Mutating a nanobody against a GNAT family acetyltransferase

The target is an N-acetylglutamate synthase-like GNAT family acetyltransferase from Actinomycetes, or possibly one domain of it.

Target sequence: MGERLVLRRAAGTDVPAIQALVRAAYAPYVERIGREPAPMHADYPSAVLAGNAIVAQHEARIVGVLVCEPINGSLHIENVAVHPDAQGLGVGSALLAHAETLAVSLRLPEIRLYTNARMTENLAYYPRRGFTEVDRRVEDGFDRVFFVRRVEGPQ

Starting nanobody (VHH): QVQLQESGGGLVQPGGSLRLSCAASGFTFSDRSMSWVRQAPGEGREWVSSISRSGDTTYYADSVKGRFTIARDNVKNTLYLLMDSLKSDDTAVYYCARASPNLYRGSWGQGTQVTVSS

Predicted complex (target, then binder):
């Protein structure tokens, strides 16, 4: 591998770059969903303040973000976003691997997430990453698909 | 159990001011970053402002920066939002919350209605 991603905890100075990254990553879905997806309006400063945000850095540029929280005995991925210009660099896989490492360190047996049903790329992506669909429902005015992945030991 | 009770909303004219309060109980308030989140009719929830556990670091959405001030009193377990120069676009139900990137998860009060109209 000729280049390397650096994963690190986000600092407060990263917040504008995280917000811009999320806007770029979700912009293509606005028309399909009929409204801005919830991640575009989320509280990234709070995720950073709590130490719940990890950025993926390629050279000097933030190209990905993982936001997750332990909730009710599971690690919940609130957002995993990759900049459109950084597709094909393994950023999403690196962030998901980090989420698994974090879940192991916290002794959490599973990782949970949901995505909008109209984000059909995600509905194919997460099963290839070992997630199992466990529910679909309308929640908070969004048509959501819920996924769970069991956490194994260190890899 | 976590309880959050918002108050201080009302009907105001454009350019007016309001002060929202949120009484918190059922958790150690001083250990949690806190946020204000709003929801206009027919819209999704929108993050407004967040404040660190100590109160020394604050963040604001671009739509409210320079007009709103978040504050907290860790002795009284109370979160505040001081709103100045109110606009019609600020009309919403305002919720306080323990800070979280997911604006729909967690425990929520009933919120307080802010209506800005001439």
């Amino acid at each position: 591998m000729g280049e390397r991603l650096v994963l690190r905890r986000a600092a407060g100075t990263d917040v504008p770059a995280i917000q811009a990254l999320v806007r770029a990553a979700y912009a293509p879905y606005v028309e399909r969903i009929g409204r801005e997806p919830a991640p575009m309006h989320a509280d990234y400063p709070s995720a950073v303040l709590a130490g719940n945000a990890i950025v993926a850095q390629h050279e000097a540029r933030i190209v990905g973000v993982l936001v997750c929280e332990p909730i009710n005995g599971s690690l919940h991925i609130e957002n995993v976003a990759v900049h459109p210009d950084a597709q094909g660099l393994g950023v999403g896989s690196a962030l998901l691997a980090h989420a698994e490492t974090l879940a192991v360190s916290l002794r959490l047996p599973e990782i949970r997430l949901y995505t909008n049903a109209r984000m059909t790329e995600n509905l194919a992506y997460y099963p290839r990453r070992g997630f199992t669909e466990v529910d679909r429902r309308v929640e908070d005015g969004f048509d959501r698909v819920f996924f769970v992945r069991r956490v194994e030991g260190p890899q | 159990q976590v309880q959050l009770q918002e108050s201080g909303g009302g009907l105001v004219q454009p350019g007016g001011s309001l002060r929202l309060s949120c009484a918190a109980s059922g958790f150690t308030f001083s250990d949690r970053s806190m946020s204000w989140v709003r929801q206009a009719p027919g819209e999704g929830r929108e993050w407004v402002s967040s404040i660190s556990r100590s109160g020394d670091t604050t963040y604001y959405a671009d739509s409210v920066k320079g007009r709103f001030t978040i504050a907290r009193d860790n002795v009284k377990n109370t979160l505040y939002l001081l709103m100045d120069s109110l606009k019609s676009d600020d009309t919403a139900v305002y919720y306080c919350a323990r800070a979280s990137p997911n604006l729909y998860r967690g425990s929520w009060g009933q919120g307080t209605q802010v209506t800005v109209s001439s």

The site includes a stretch of helix and loop from target H41 to A50, strand residues such as V67, Y114 and F142, and the acidic side chains of D43, E69 and E78. Both chains are numbered sequentially, with no antibody scheme. All structures and binding outcomes here are computational estimates, and none has been measured. Each design is built from and compared with the working design, the best so far, which is initially the starting nanobody.

What does Y59I do in the binder's CDR2? Computed binding goes down sharply. The tyrosine rests against target P45 and L49, whereas the isoleucine design cannot be placed reliably on the target. A broad ring may cover this nonpolar patch in a way that a shorter, branched side chain cannot.

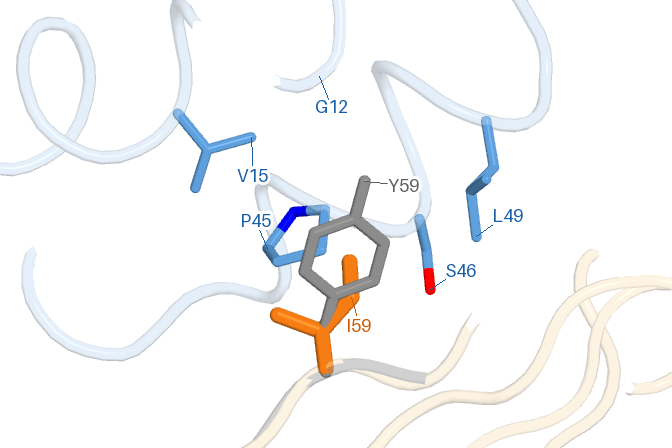
Y59I is laid onto the earlier pose, with the old side chain gray, the new one orange, and target residues including V15, P45 and L49 blue. Throughout, dashed lines are the polar contacts of just the one model drawn; the description keeps to bonds found in a majority of the models.

How does S100D fare in CDR3? The predicted effect is strongly negative. The serine only grazes target D43, S46 and E69, and no dependable complex emerges with aspartate. Repulsion from the two nearby acids is a likely cause.

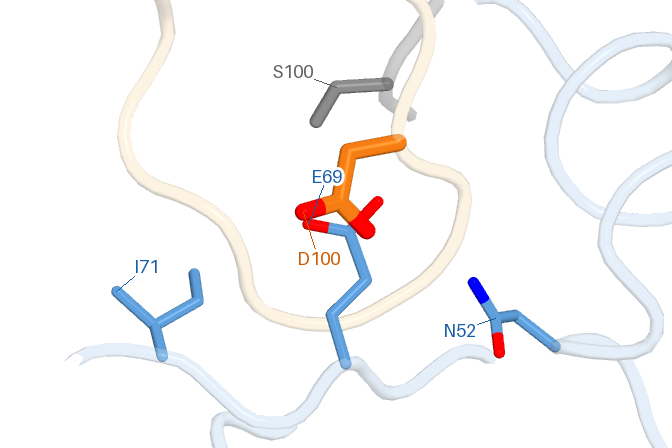
S100D is overlaid on the earlier pose beside target N52, E69 and I71.

What follows from S33M in CDR1? Predicted binding is essentially unchanged, so the mutation is not kept. Serine just reaches target L49, while methionine lies against both S46 and L49. Extra contact alone does not guarantee a gain.

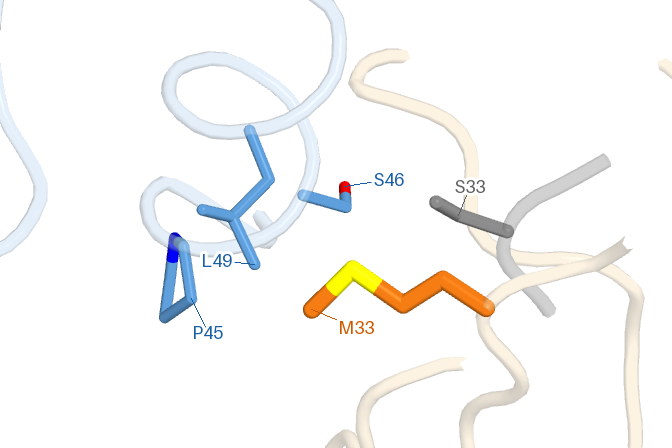
S33M is shown with target P45, S46 and L49.

What if CDR2 and CDR3 change together, as in Y59R+R105N? This design is expected to be a much weaker binder, and its placement is uncertain. It gives up both the ring over target P45 and L49 and the arginine that touches target I71 and forms a salt bridge with E78. Either loss could be responsible.

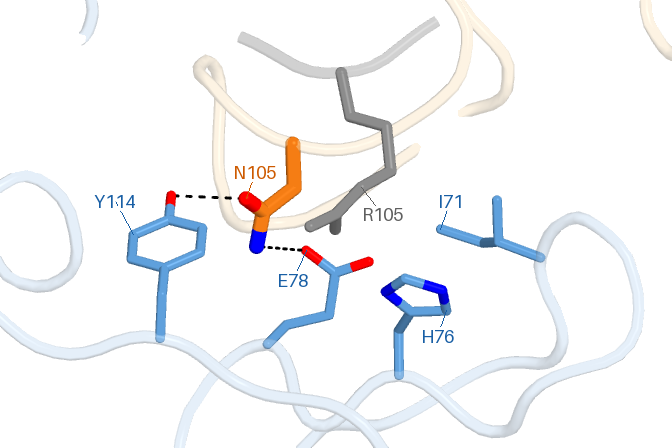
R105N appears with target I71, H76, E78 and Y114.

How does S50H+A99Y, in the same two loops, compare? It underperforms badly in silico. Binder S50 hydrogen-bonds to target D43 and S46, and binder A99 lightly brushes the same pair. The new design has no trustworthy pose. Crowding by the rings is plausible, though their effects cannot be separated.

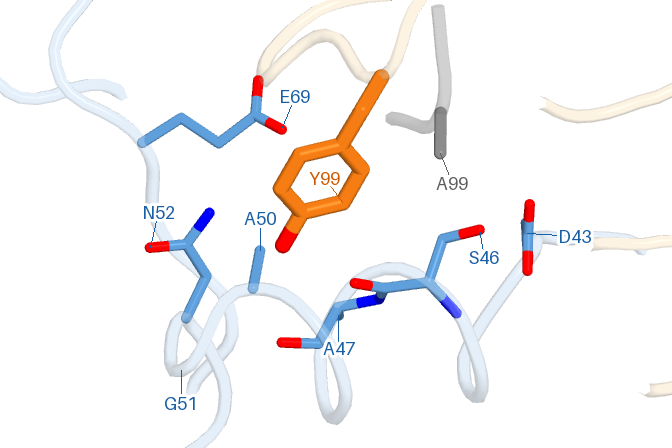
A99Y is superimposed on the earlier pose near target D43, S46, A47 and A50.

What happens with L103Y in CDR3? Predicted binding is greatly reduced. Leucine sits against target A42, and with tyrosine no convincing complex is modelled. The spot may suit a moderate aliphatic side chain better than a long ring with a polar tip.

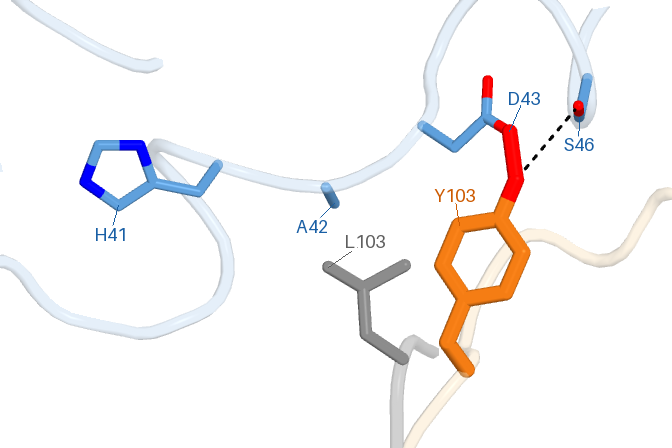
L103Y is shown beside target H41, A42, D43 and S46.

And with L103G+R105Y? Computed binding falls steeply, leaving the pose unresolved. Glycine has no side chain to offer target A42, and tyrosine cannot replace the charge pairing with target E78. The pair does not reveal which matters more.

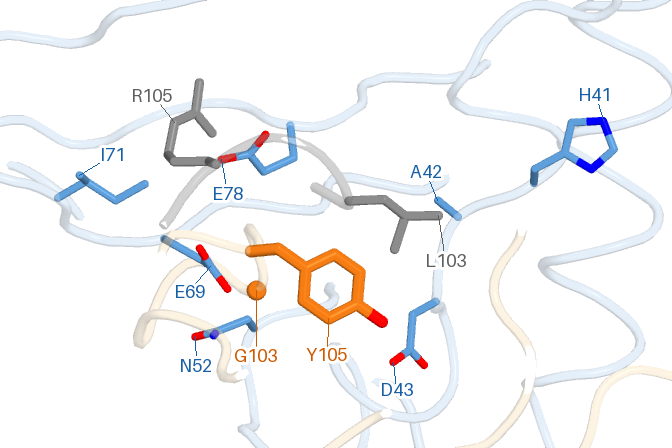
L103G+R105Y is laid onto the earlier pose, with target residues including A42, I71 and E78.

What is the effect of T57S in CDR2? Predicted binding is improved, and this becomes the working design. Neither threonine nor serine keeps a steady hold on the target, so direct contacts do not explain the result. Elsewhere, binder Y59 gains contact with target V15, while binder A99 meets target S46 and binder S100 makes a backbone hydrogen bond with it. Removing a methyl group may let the loops settle differently.

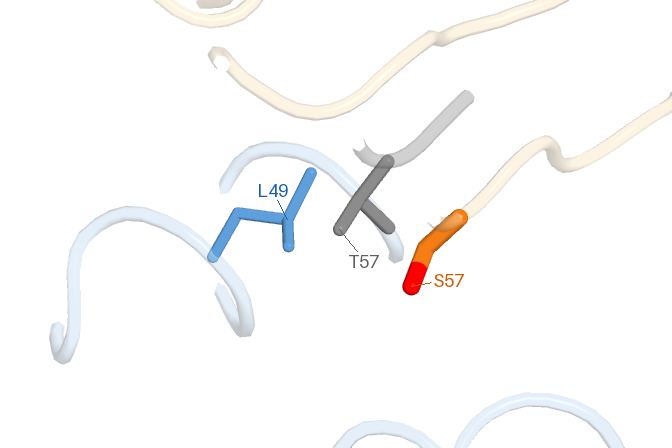
T57S is shown with target L49.

What does S33I do in CDR1? Computed binding goes up, and the mutation joins T57S in the working design. Serine by now rests on target L49, and isoleucine covers both L49 and A50. Binder S50 gains a hydrogen bond to target S46 and binder P101 reaches target E78, although the new contacts of binder A99 and S100 lapse, as does a bond from binder S35 to target D43. A compact, branched hydrophobe may fit better than methionine, but the two are tested in different backgrounds.

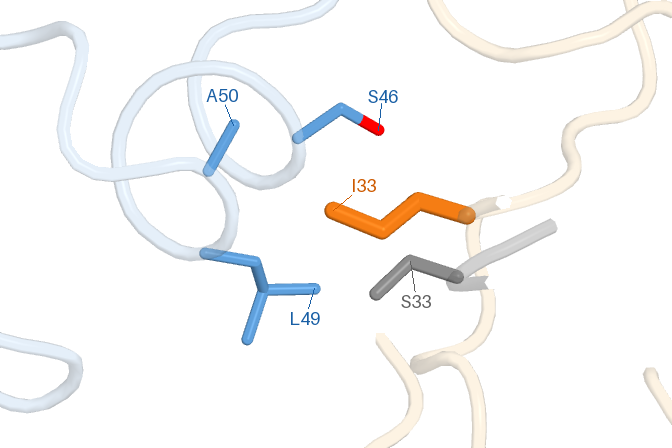
S33I appears beside target S46, L49 and A50.

How does the working design respond to Y104N in CDR3? The predicted effect is negative. Tyrosine lies against target D140 and F142, whereas asparagine only skims Y114, D140 and R144, and binder P101 loses its contact with target E78. The small amide probably cannot replace the ring's packing surface.

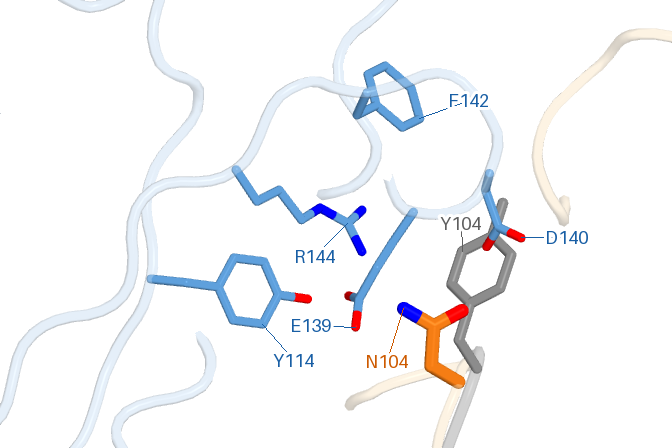
Y104N is shown among target Y114, D140, F142 and R144.

What about P101F in the same loop? Computed binding stays about level, and proline is retained. It contacts target V67, E69 and E78, while phenylalanine spreads across A42, D43, Y44, A47, V67, E78 and N79. There appears to be room for a ring, but binder N102 loses its hydrogen bond to target E78, which may offset the added packing.

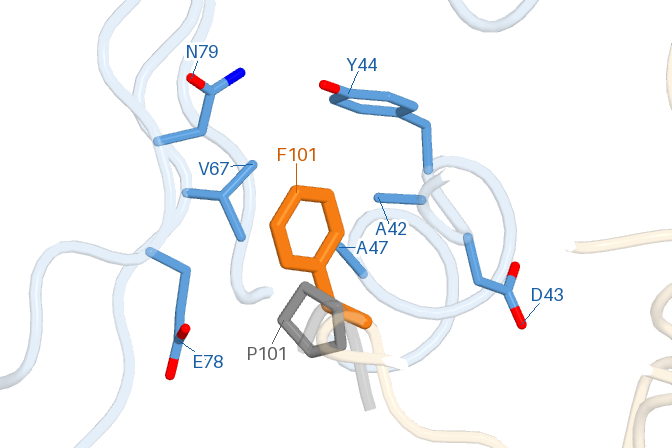
P101F is shown with target residues including A42, Y44, V67 and E78.

What comes of the neighbouring CDR3 mutations S100R+P101H? The pair outperforms the working design in silico, and both are carried forward. Arginine replaces serine's hydrogen bond to target E69 with a salt bridge. Histidine nestles among target A42, Y44, A47, V67 and N79, and hydrogen-bonds to the backbone of D43 through both its own backbone and its side chain. Binder R105 also gains a hydrogen bond to target H76 and packing against E78. Charge matching and a polar ring could both help, but neither is tested alone.

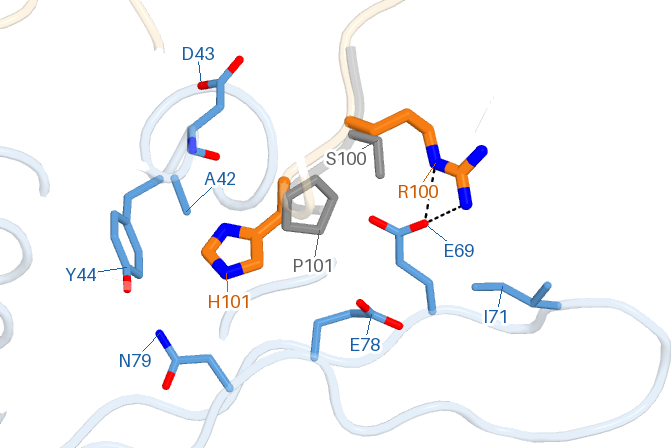
S100R+P101H appears with target residues including D43, Y44, E69 and N79.

Where does L103H lead? Predicted binding is sharply reduced. Histidine trades leucine's contact with target A42 for a hydrogen bond to E78, and binder H101 loses target A42 and both bonds to D43. New contacts from binder I33 and S35 do not compensate. Leucine may help hold CDR3 in the shape that seats H101.

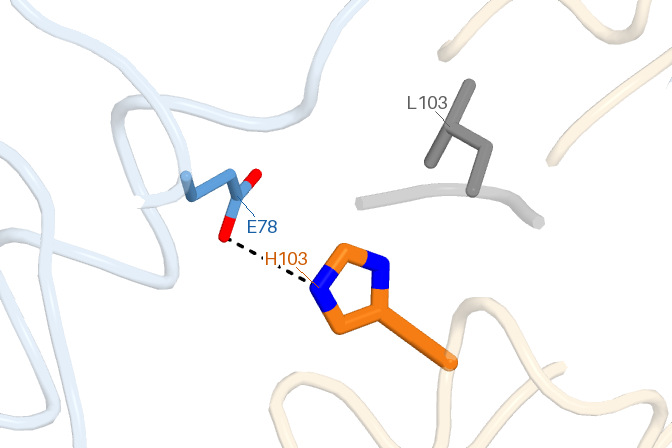
L103H is shown near target E78, with the old binder laid onto the new pose.

How does S35Y behave in CDR1? The result is expected to be a far weaker binder. Serine makes only glancing contact with target D43, and the tyrosine design finds no reliable placement. There is probably too little space for a ring.

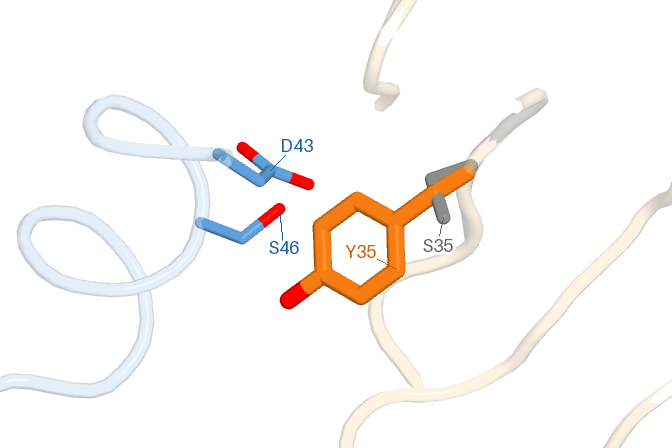
S35Y is overlaid on the earlier pose beside target D43 and S46.

What does R100Y change in CDR3? Computed binding drops a long way. The salt bridge to target E69 gives way to packing against A47, V67 and E78, and the binder shifts. Its I33 and S35 gain contacts, but its H101 loses target A42 and the bonds to D43. Together with S100D, this suggests that positive charge suits the position better than an acid or a bulky neutral ring.

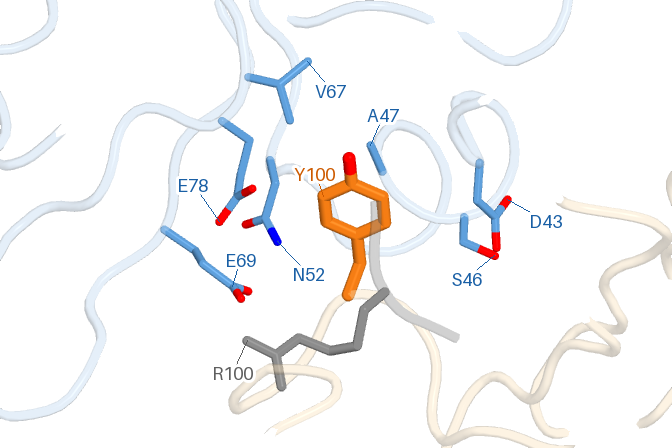
R100Y is shown with target residues including A47, V67, E69 and E78.

How does Y59F+L103D perform? It underperforms by a wide margin in silico. Phenylalanine keeps tyrosine's contacts with target V15, P45 and L49, but aspartate gives up target A42 and lies near the similarly charged E139. The pose moves, and binder H101 loses target Y44 and its bonds to D43, while binder I33 and S35 gain contacts. Aspartate is the likelier cause, though the pair cannot prove it.

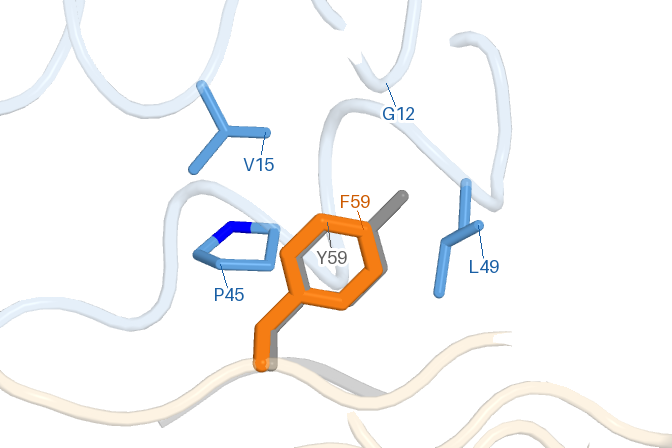
Y59F appears with target G12, V15, P45 and L49.

What results from S35N+I51T, in CDR1 and CDR2? The predicted effect is severely negative, with no credible pose. Binder S35 is only marginally in touch with target D43, and binder I51 has no lasting target contact. Asparagine might crowd the interface, or threonine might unsettle CDR2, but the contacts do not decide the matter.

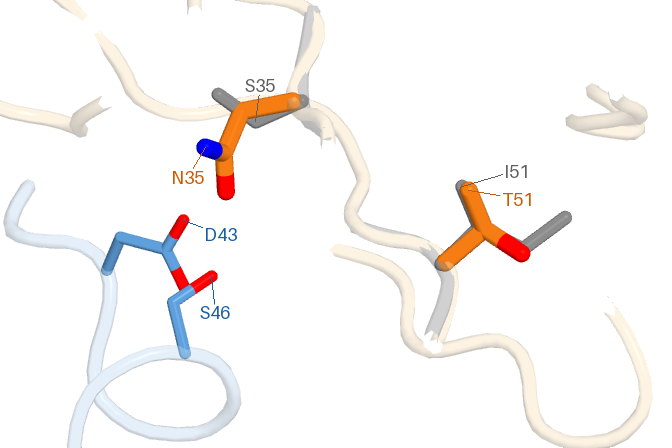
S35N+I51T is superimposed on the earlier pose near target D43 and S46.

The best design in the series is S33I+T57S+S100R+P101H. Its interface is modelled with confidence, and its predicted binding is far better than that of the start.

Its sequence is: QVQLQESGGGLVQPGGSLRLSCAASGFTFSDRIMSWVRQAPGEGREWVSSISRSGDSTYYADSVKGRFTIARDNVKNTLYLLMDSLKSDDTAVYYCARARHNLYRGSWGQGTQVTVSS

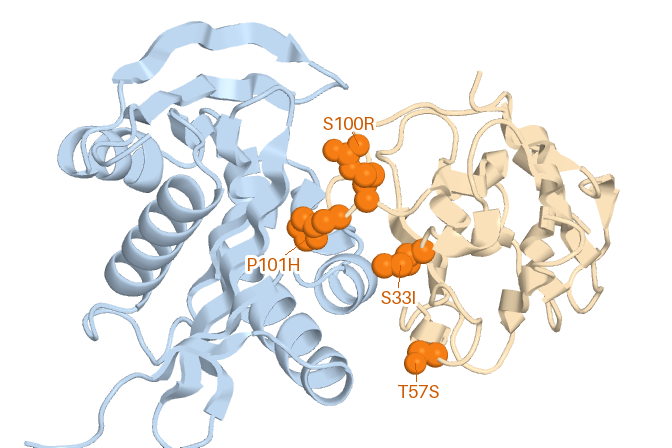
The whole final complex has the target in pale blue and the binder in pale orange, with side chains that differ from the start as orange spheres.

Against this target, the predictions favor a binder that hydrogen-bonds to the stretch around target D43. Framework W47 bonds to target D43 and the backbone of H41, binder S50 to target D43 and S46, and binder H101 to the backbone of target D43. The target's strand acids are best met by positive or polar partners: binder R100 for E69, and binder R105 and N102 for E78. The framework adds a salt bridge from its D62 to target R23.

Around these bonds, the predictions favor aliphatic side chains at binder positions 33 and 103, facing target L49 and A50 in one case and A42 in the other, and aromatic rings at 59 and 104. Serine at 57 appears to help indirectly. They argue against bulk at binder 35, an acid or tyrosine at 100, and every tested replacement of L103. Enlarging 50 and 99 or replacing R105 also looks unfavorable, though only paired mutations show this. Above all, they disfavor collecting new contacts at the cost of the bonds between binder H101 and target D43.